User: How does the starting antibody Fv sit on its target, a dinitrogenase iron-molybdenum cofactor biosynthesis domain-containing protein from Thermococcaceae?

Target: MHIVVATTRGGLDDFVSQHFGRAQTFTVVDVDESGNITDVRVVPNPAHSAPRAAGIQAAQFCIDNGANAVIAGTFGPNASQVLQTAGIKFISVPPMMTVEQAIKTFLHEEL

Starting design: VH: EVQLVESGGGLVQPGGSLRLSCAASGFTSDLGPAHWVRQAPGKGLEWVAATSKYGSATTYADSVKGRFTISADTSKNTAYLQMNSLRAEDTAVYYCARTSPRVGGFFPYWGQGTLVTVSS VL: DIQMTQSPSSLSASVGDRVTITCRASQSVEDELAWYQQKPGKAPKLLIYSASKLQSGVPSRFSGSRSGTDFTLTISSLQPEDFATYYCQQIHRGLTFGQGTKVEIK

Structure prediction before any mutation:
């Protein structure tokens, strides 16, 4: 399972970014069938500095990276529509939740 | 079970400093970010600051930005709140609170509180 | 910031009464609301999370519900140990507590 999490600096100990489209980075987390984290990498969000339509561009970036699920604090309506149309699950989490905590919460609900 | 114990409160003059500690014990592997929440005498609860488990991310209430610093020492399972430039309105009981994945961003775990009094 | 307004600010009730406390958010917080109980000299205790989920070890006489931006904590049959102050907390945007509701036993 390939989970993309909106972050600032990135990593498992970073807080999930409040806004999906203009997040500074994405933390990409691979999870095996047993729920174990097998890989973590941080990539720049190409939409962070977009002049407009950052939410659509960020959603397309997640699609192009093969995301199965996306986690952020909030998703705009355009980003939500793109992700829903692509069949990608997207989850909002409250502020001050870490990437690791959000992953564990998501996996607890799905497993 | 998880236990949180705050320490470091006391009486201090305006402009002074204190460092609060919050030591976690018990089953700590699933503990989330550490938070400080304060309560002035006879008043309600006010969130103060949060740190991620290993200290990589921090955030503060506007009322304490630039004066307070939250940190974490995972080798001691302890979070700290360094309070500088203390003011009379900082007088409160300071609680340590922590989250868990089971209840998301809410606070199932609280310490007993430590009293900070800022007075001439 | 999202303001959380509790009502009433205090109430008196008898053992066995049904008690309701309301918390209104200034804007939508979805289900990202909790209720805490605080007894004098003690830390808050989580009762209800995610608007309506009962925390482990909390008696079933406590329940929470949501209607839009209005949230209700209900104690179905007040017990002597329920004398306390109750706070709601939203975590949807920022982290904000209501001002509290003091429940006094007649």
């Amino acid at each position: 399972m390939h989970i993309v999490v909106a972050t600032t600096r990135g990593g498992l100990d970073d807080f999930v970014s409040q806004h999906f489209g203009r997040a500074q980075t994405f933390t990409v987390v691979d999870v095996d069938e047993s729920g174990n984290i097998t890989d973590v990498r941080v990539v720049p969000n190409p939409a962070h500095s977009a002049p407009r339509a950052a939410g659509i561009q960020a959603a397309q970036f997640c699609i192009d990276n093969g995301a199965n699920a996306v986690i952020a604090g909030t998703f705009g309506p355009n980003a939500s529509q793109v992700l829903q149309t692509a069949g990608i699950k997207f989850i909002s989490v409250p502020p001050m939740m870490t990437v690791e905590q959000a992953i564990k919460t998501f996996l607890h609900e799905e497993l | 079970e998880v236990q949180l114990v705050e320490s470091g409160g006391g009486l201090v003059q305006p402009g002074g400093s204190l460092r609060l500690s919050c030591a976690a014990s018990g089953f700590t592997s699933d503990l989330g970010p550490a938070h400080w929440v304060r309560q002035a005498p006879g008043k309600g609860l006010e969130w103060v600051a949060a740190t991620s488990k290993y200290g990589s991310a921090t955030t503060y209430a506007d009322s304490v930005k630039g004066r307070f610093t939250i940190s974490a020492d995972t080798s001691k399972n302890t979070a700290y709140l360094q309070m500088n430039s203390l003011r009379a309105e900082d007088t409160a009981v300071y609680y340590c609170a922590r989250t868990s994945p089971r209840v998301g961003g809410f606070f199932p775990y609280w310490g007993q509180g430590t009293l900070v009094t800022v007075s001439s | 910031d999202i303001q959380m307004t509790q009502s009433p600010s205090s109430l008196s009730a008898s053992v066995g009464d049904r008690v309701t406390i309301t918390c209104r958010a200034s804007q939508s917080v979805e289900d990202e609301l909790a209720w805490y109980q605080q007894k004098p000299g003690k830390a808050p205790k989580l009762l209800i999370y995610s608007a309506s989920k009962l925390q482990s070890g909390v008696p079933s006489r406590f329940s929470g519900s949501r209607s839009g931006t209005d949230f209700t904590l209900t104690i179905s049959s007040l017990q002597p140990e329920d004398f306390a102050t109750y706070y709601c907390q939203q975590i949807h945007r920022g982290l904000t507590f209501g001002q509290g509701t003091k429940v006094e036993i007649k």

Reply: All structures and outcomes here, including any verdict on binding, are computed rather than measured. Numbering is sequential along each chain; H: and L: mark the heavy and light chains, and unprefixed residues are the target's.

CDR-H2, from H:Ser52 to H:Ser56, surrounds Asp13 with hydrogen bonds. H:Pro33, H:Ser52 and H:Ala57 rest against Phe15, while residues from both chains enclose Met96. CDR-H3 meets the helix carrying Gln101, Lys104 and Thr105, and L:Glu32 and L:Ile91 lie against Pro94.

User: In CDR-H3, H:Pro101 contacts Lys104 and makes a backbone hydrogen bond to Thr105. What does H:Pro101Glu do?

Reply: The modelled interface deteriorates sharply. The antibody adopts another pose, with the glutamate only grazing Thr74, Phe75, Gly76 and Ser80. A flexible, charged side chain may be a poor substitute for a ring that packs against the helix.

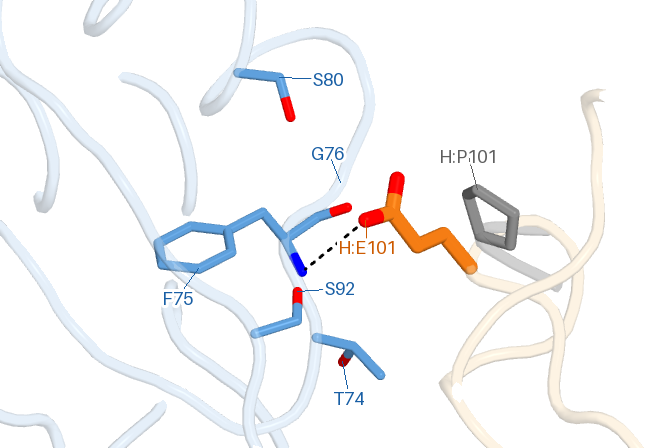
H:Pro101Glu near Thr74, Phe75, Gly76 and Ser80, with the old side chain gray, the new one orange and target residues blue. Here and below, any dashes link polar atoms that lie close in one sampled model; the text counts only contacts that most of the models share.

User: What about H:Tyr54Trp? This CDR-H2 tyrosine lies against Asp13 and hydrogen bonds to it through its backbone.

Reply: There is a large deterioration, and no reliable pose emerges. The bulkier indole may not fit the turn around Asp13, though no contacts are available to confirm that.

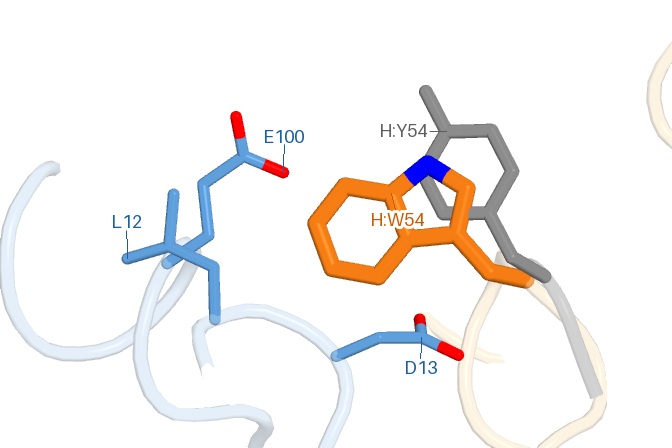
H:Tyr54Trp with Leu12, Asp13 and Glu100.

User: H:Ala50 in CDR-H2 touches Met96, and L:Glu32 in CDR-L1 touches Pro94. How does H:Ala50Val/L:Glu32Trp fare?

Reply: The modelled interface improves, making this design the current lead. Valine reaches Phe15 as well as Met96, and tryptophan spreads across Ser92, Val93 and Pro94. Both probably bury more nonpolar surface, but this design cannot separate their contributions.

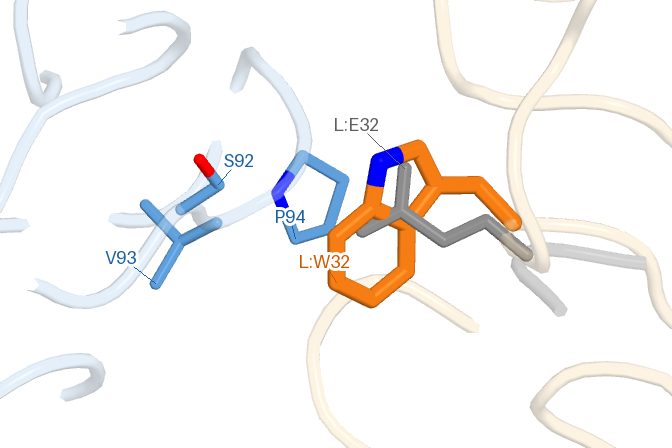
L:Glu32Trp beside Ser92, Val93 and Pro94.

User: And H:Gly32Asn/H:Pro101Gln? The CDR-H1 glycine just brushes Gln101, while the proline contacts Gln101, Lys104 and Thr105.

Reply: This pair makes the modelled interface deteriorate badly. The pose shifts, neither new residue holds a stable contact, and L:Trp32 loses Ser92 and Val93. Lost proline packing or lost glycine flexibility could be responsible.

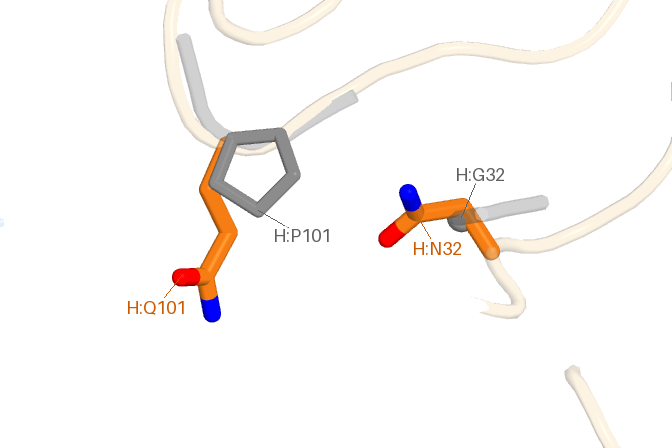
H:Gly32Asn/H:Pro101Gln, with no target residue close enough to draw.

User: L:Trp32 covers Ser92, Val93 and Pro94. What happens with L:Trp32Glu, keeping H:Val50?

Reply: The modelled interface deteriorates greatly. In a different pose, the glutamate hydrogen bonds to the side chain and backbone of His19. This suggests that tryptophan matters to the current lead and that valine alone cannot sustain the gain.

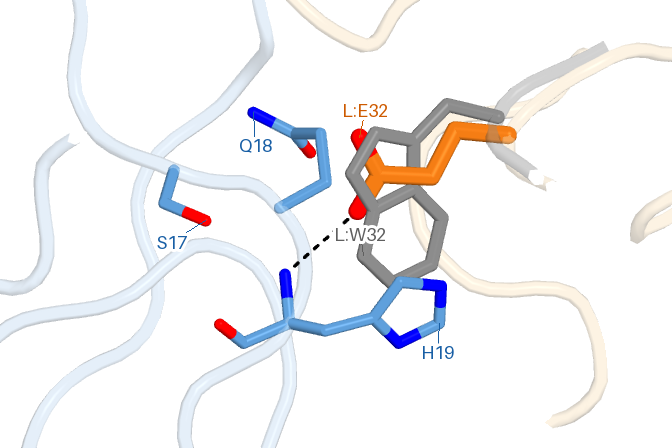
L:Trp32Glu with Ser17, Gln18 and His19.

User: How about H:Gly32Arg/L:Trp32Phe, replacing the glycine that skims Gln101 and that same tryptophan?

Reply: Here the modelled interface deteriorates. The antibody sits differently, with phenylalanine against Gln18 and His19 and arginine finding no lasting partner. The smaller ring may hold the original patch less well, or CDR-H1 may need its glycine.

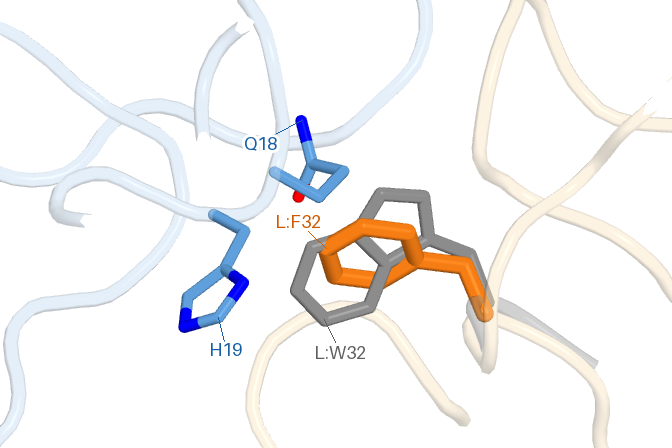
L:Trp32Phe beside Gln18 and His19.

User: H:Ala57 in CDR-H2 rests on Phe15, and H:Gly32 is at the fringe of Gln101. What comes of H:Gly32Lys/H:Ala57Pro?

Reply: A severe deterioration, with no dependable placement of the antibody. Proline could distort the end of the Asp13-binding loop. However, this is another setback involving H:Gly32, so either change may be at fault.

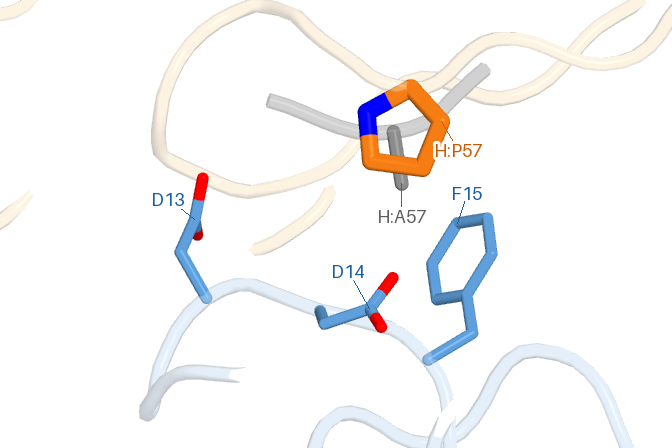
H:Ala57Pro near Asp13, Asp14 and Phe15.

User: What of H:Val50Leu/L:Gly94Ile? The valine contacts Phe15 and Met96, and the CDR-L3 glycine hardly reaches Met96.

Reply: The modelled interface deteriorates. Leucine keeps both partners, and isoleucine still only grazes Met96. H:Arg102 gains His108 and H:Ser56 bonds to the Asp13 backbone, but H:Ser52 loses Phe15 and H:Lys53 approaches the similarly charged Lys104. The added bulk may nudge the loops into a less favorable arrangement.

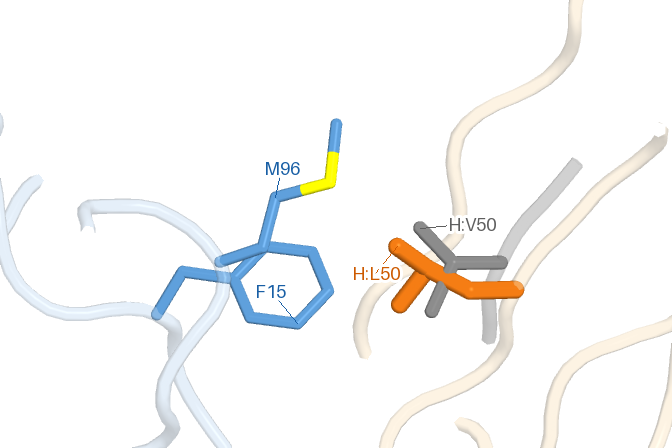
H:Val50Leu with Phe15 and Met96.

User: H:Thr51, in CDR-H2, makes only glancing contact with Phe15. What does H:Thr51Pro give?

Reply: The modelled interface deteriorates steeply, leaving no trustworthy pose. Proline removes a backbone NH and restricts the chain, which plausibly disrupts the approach to the Asp13-binding turn.

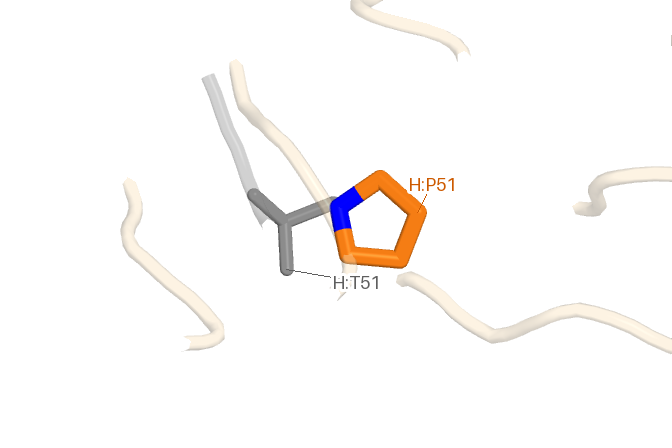
H:Thr51Pro, with no target residue near enough to show.

User: What if L:Trp32Arg replaces the ring lying over Ser92, Val93 and Pro94?

Reply: The modelled interface improves, and this becomes the current lead, with H:Val50 retained. Arginine still lies along Val93 and Pro94 and adds a hydrogen bond to the Ser92 backbone. It probably suits this strand edge by combining packing with hydrogen bond donors, which a glutamate side chain lacks.

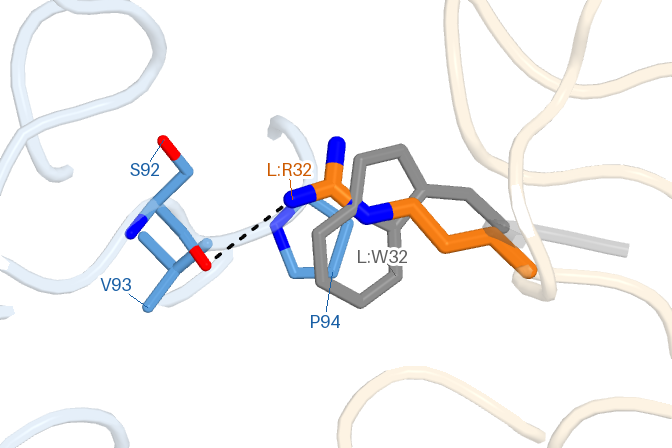
L:Trp32Arg beside Ser92, Val93 and Pro94.

User: H:Ser56 touches Asp13 and bonds to it through both backbone and side chain. How does H:Ser56Asn compare?

Reply: The modelled interface is essentially unchanged, so the current lead stays. Asparagine preserves those interactions and adds a backbone hydrogen bond to Arg9, while H:Ser52 loses Phe15. Either neutral polar side chain seems able to serve Asp13.

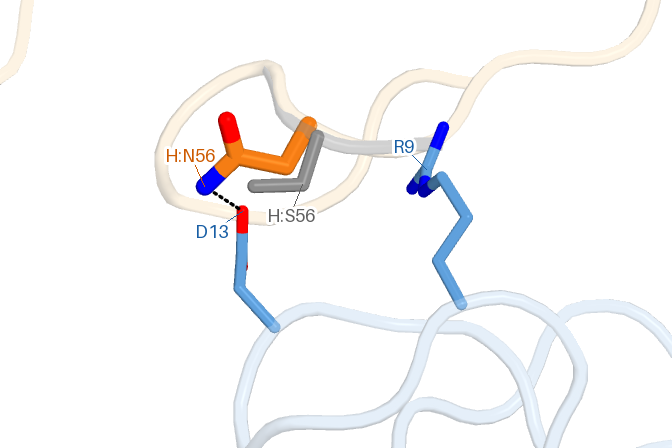
H:Ser56Asn with Arg9 and Asp13.

User: And H:Tyr54Lys/H:Gly105Pro? The tyrosine engages Asp13, and the CDR-H3 glycine lightly touches Met97.

Reply: The modelled interface deteriorates heavily. The antibody moves to another pose, where lysine contacts and hydrogen bonds to Glu109 and proline meets Thr74. Proline may reshape CDR-H3, or lysine may favor a different acidic patch.

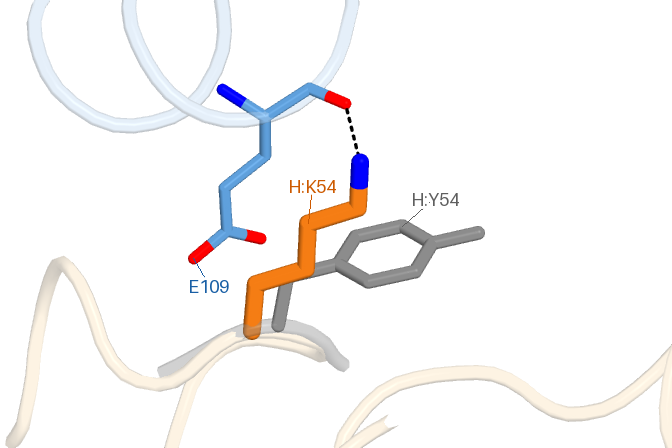
H:Tyr54Lys beside Glu109.

User: What does H:Tyr54Val/H:Thr59Gln do, with the tyrosine on Asp13 and the CDR-H2 threonine scarcely touching Phe15?

Reply: The modelled interface holds about level, and neither change is kept. Valine maintains the packing and backbone bond to Asp13. Glutamine reaches Phe15 and Met96, while H:Ser56 loses its packing against Asp13. The aromatic ring appears dispensable, although glutamine could be compensating.

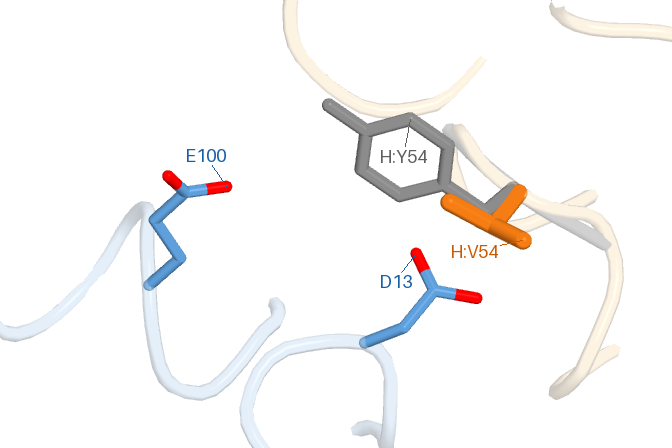
H:Tyr54Val with Asp13 and Glu100.

User: In CDR-H1, H:Pro33 sits against Thr98. What follows from H:Pro33His?

Reply: A major deterioration, with the antibody's position left uncertain. The compact proline probably fits a tight space and sets the loop's shape in a way histidine cannot.

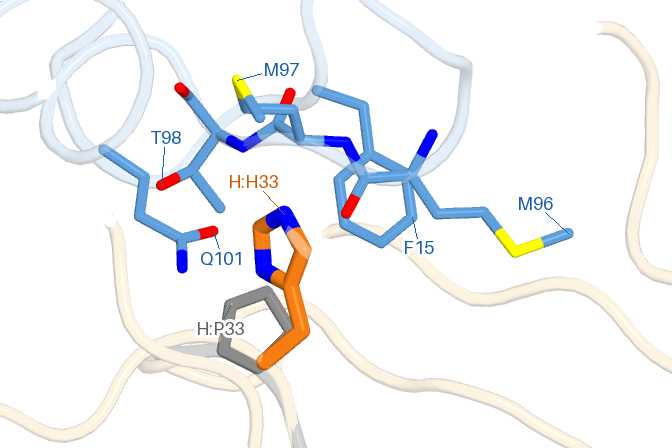
H:Pro33His among Phe15, Met96, Met97, Thr98 and Gln101.

User: H:Pro101 contacts Lys104 and Thr105, while H:Gly104, also in CDR-H3, skims Met97 and Gln101. How does H:Pro101Trp/H:Gly104Lys fare?

Reply: The modelled interface improves, and both changes join H:Val50 and L:Arg32 in the current lead. Tryptophan lies along Gln101, Lys104, Thr105 and His108, while H:Lys104 touches Thr105 and forms a salt bridge with Glu109. H:Pro33 gains Phe15, and L:Arg32 trades its Ser92 backbone bond for bonds to that side chain and the Gly73 backbone. H:Thr99 loses its bond to Gln101.

Broad helix coverage and charge pairing could both help. Proline is evidently replaceable here, perhaps because tryptophan offers a packing surface that glutamate and glutamine do not.

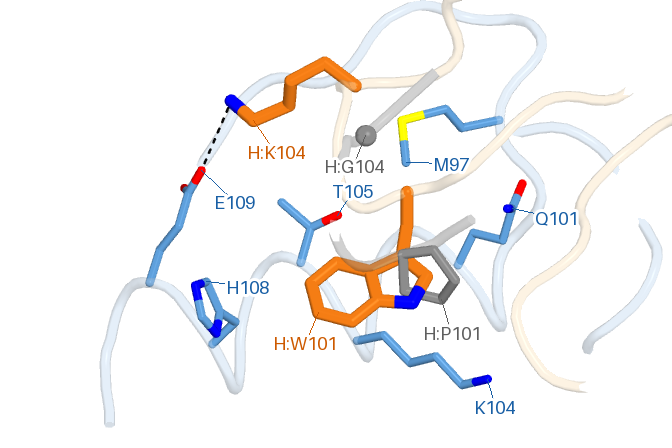
H:Pro101Trp/H:Gly104Lys with Gln101, Lys104, Thr105, His108 and Glu109.

User: What about H:Pro33Gln/H:Tyr54Lys? The proline now contacts Phe15 and Thr98, and the tyrosine still holds Asp13.

Reply: The modelled interface deteriorates by a wide margin. Glutamine trades that packing for a hydrogen bond to the Met96 backbone, while lysine keeps the Asp13 contacts. H:Asp30 loses a salt bridge to the target's Lys104, and H:Trp101 loses Thr105. The contacts point toward the proline's removal, though lysine may contribute.

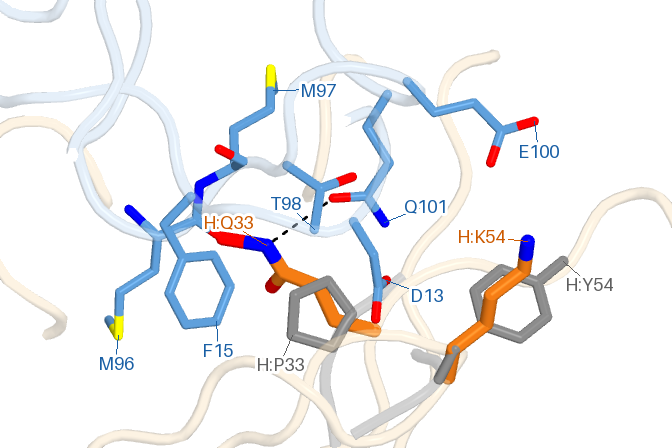
H:Pro33Gln/H:Tyr54Lys with Asp13, Phe15, Met96 and Thr98.

User: And H:Pro33Leu/H:Ser56Asp, replacing that proline on Phe15 and Thr98 and the serine bonded to Asp13?

Reply: The modelled interface deteriorates. Leucine keeps only Thr98. Aspartate retains the packing and backbone bond to Asp13, but loses the side-chain bond and brings two negative charges together. H:Thr59 gains Met96, yet H:Asp30 loses Lys104, H:Ser52 loses Phe15 and H:Trp101 loses Thr105. Repulsion and a poorer CDR-H1 fit are both plausible causes.

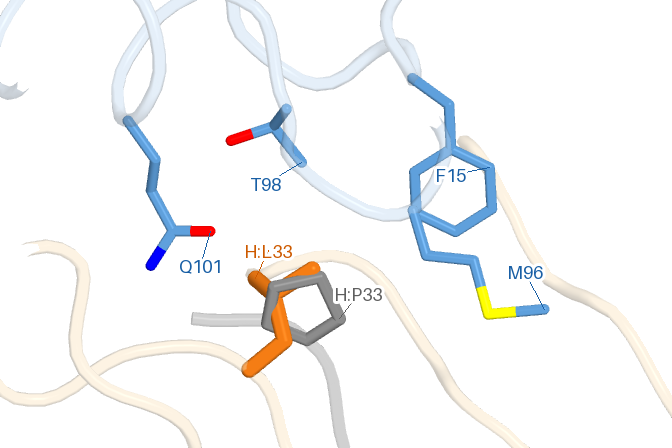
H:Pro33Leu with Phe15, Met96, Thr98 and Gln101.

User: Which design comes out best overall?

Reply: The one carrying H:Ala50Val/H:Pro101Trp/H:Gly104Lys/L:Glu32Arg. Its modelled interface improves greatly on the start and is predicted with confidence.

Final design: VH: EVQLVESGGGLVQPGGSLRLSCAASGFTSDLGPAHWVRQAPGKGLEWVAVTSKYGSATTYADSVKGRFTISADTSKNTAYLQMNSLRAEDTAVYYCARTSWRVKGFFPYWGQGTLVTVSS VL: DIQMTQSPSSLSASVGDRVTITCRASQSVEDRLAWYQQKPGKAPKLLIYSASKLQSGVPSRFSGSRSGTDFTLTISSLQPEDFATYYCQQIHRGLTFGQGTKVEIK

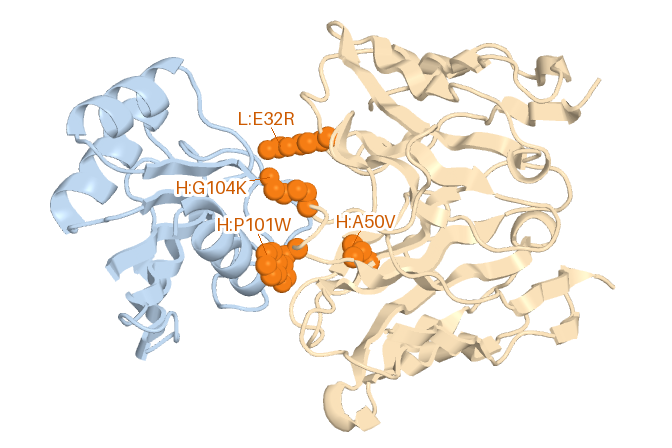
The whole final complex, with the target pale blue, the binder pale orange and side chains that differ from the start as orange spheres.

User: What does this target want from a binder?

Reply: Around Asp13, the predictions favor an intact hydrogen-bonding turn from H:Ser52 to H:Ser56, with neutral serine or asparagine at H:56. Phe15, Met96 and Thr98 suit close nonpolar packing, supplied by compact H:Pro33, H:Val50 and H:Ala57 together with framework H:Trp47.

Along the helix, they favor a broad aromatic at H:101 paired with lysine at H:104 facing Glu109, while H:Asp30 meets the target's Lys104. At Ser92 to Pro94, they favor a long side chain at L:32 that both packs and donates hydrogen bonds, with arginine ahead of tryptophan. L:Ile91 adds packing on Pro94, and the L:His92 backbone bonds to Gln18.

The predictions argue against histidine at H:33, proline at H:51, tryptophan at H:54 and glutamate at H:101 or L:32. With less certainty, because the changes come in pairs, they also discourage other replacements of H:Pro33, replacing H:Gly32, lysine at H:54, an acid at H:56, proline at H:57 or H:105, and extra bulk around Met96 at H:50 and L:94.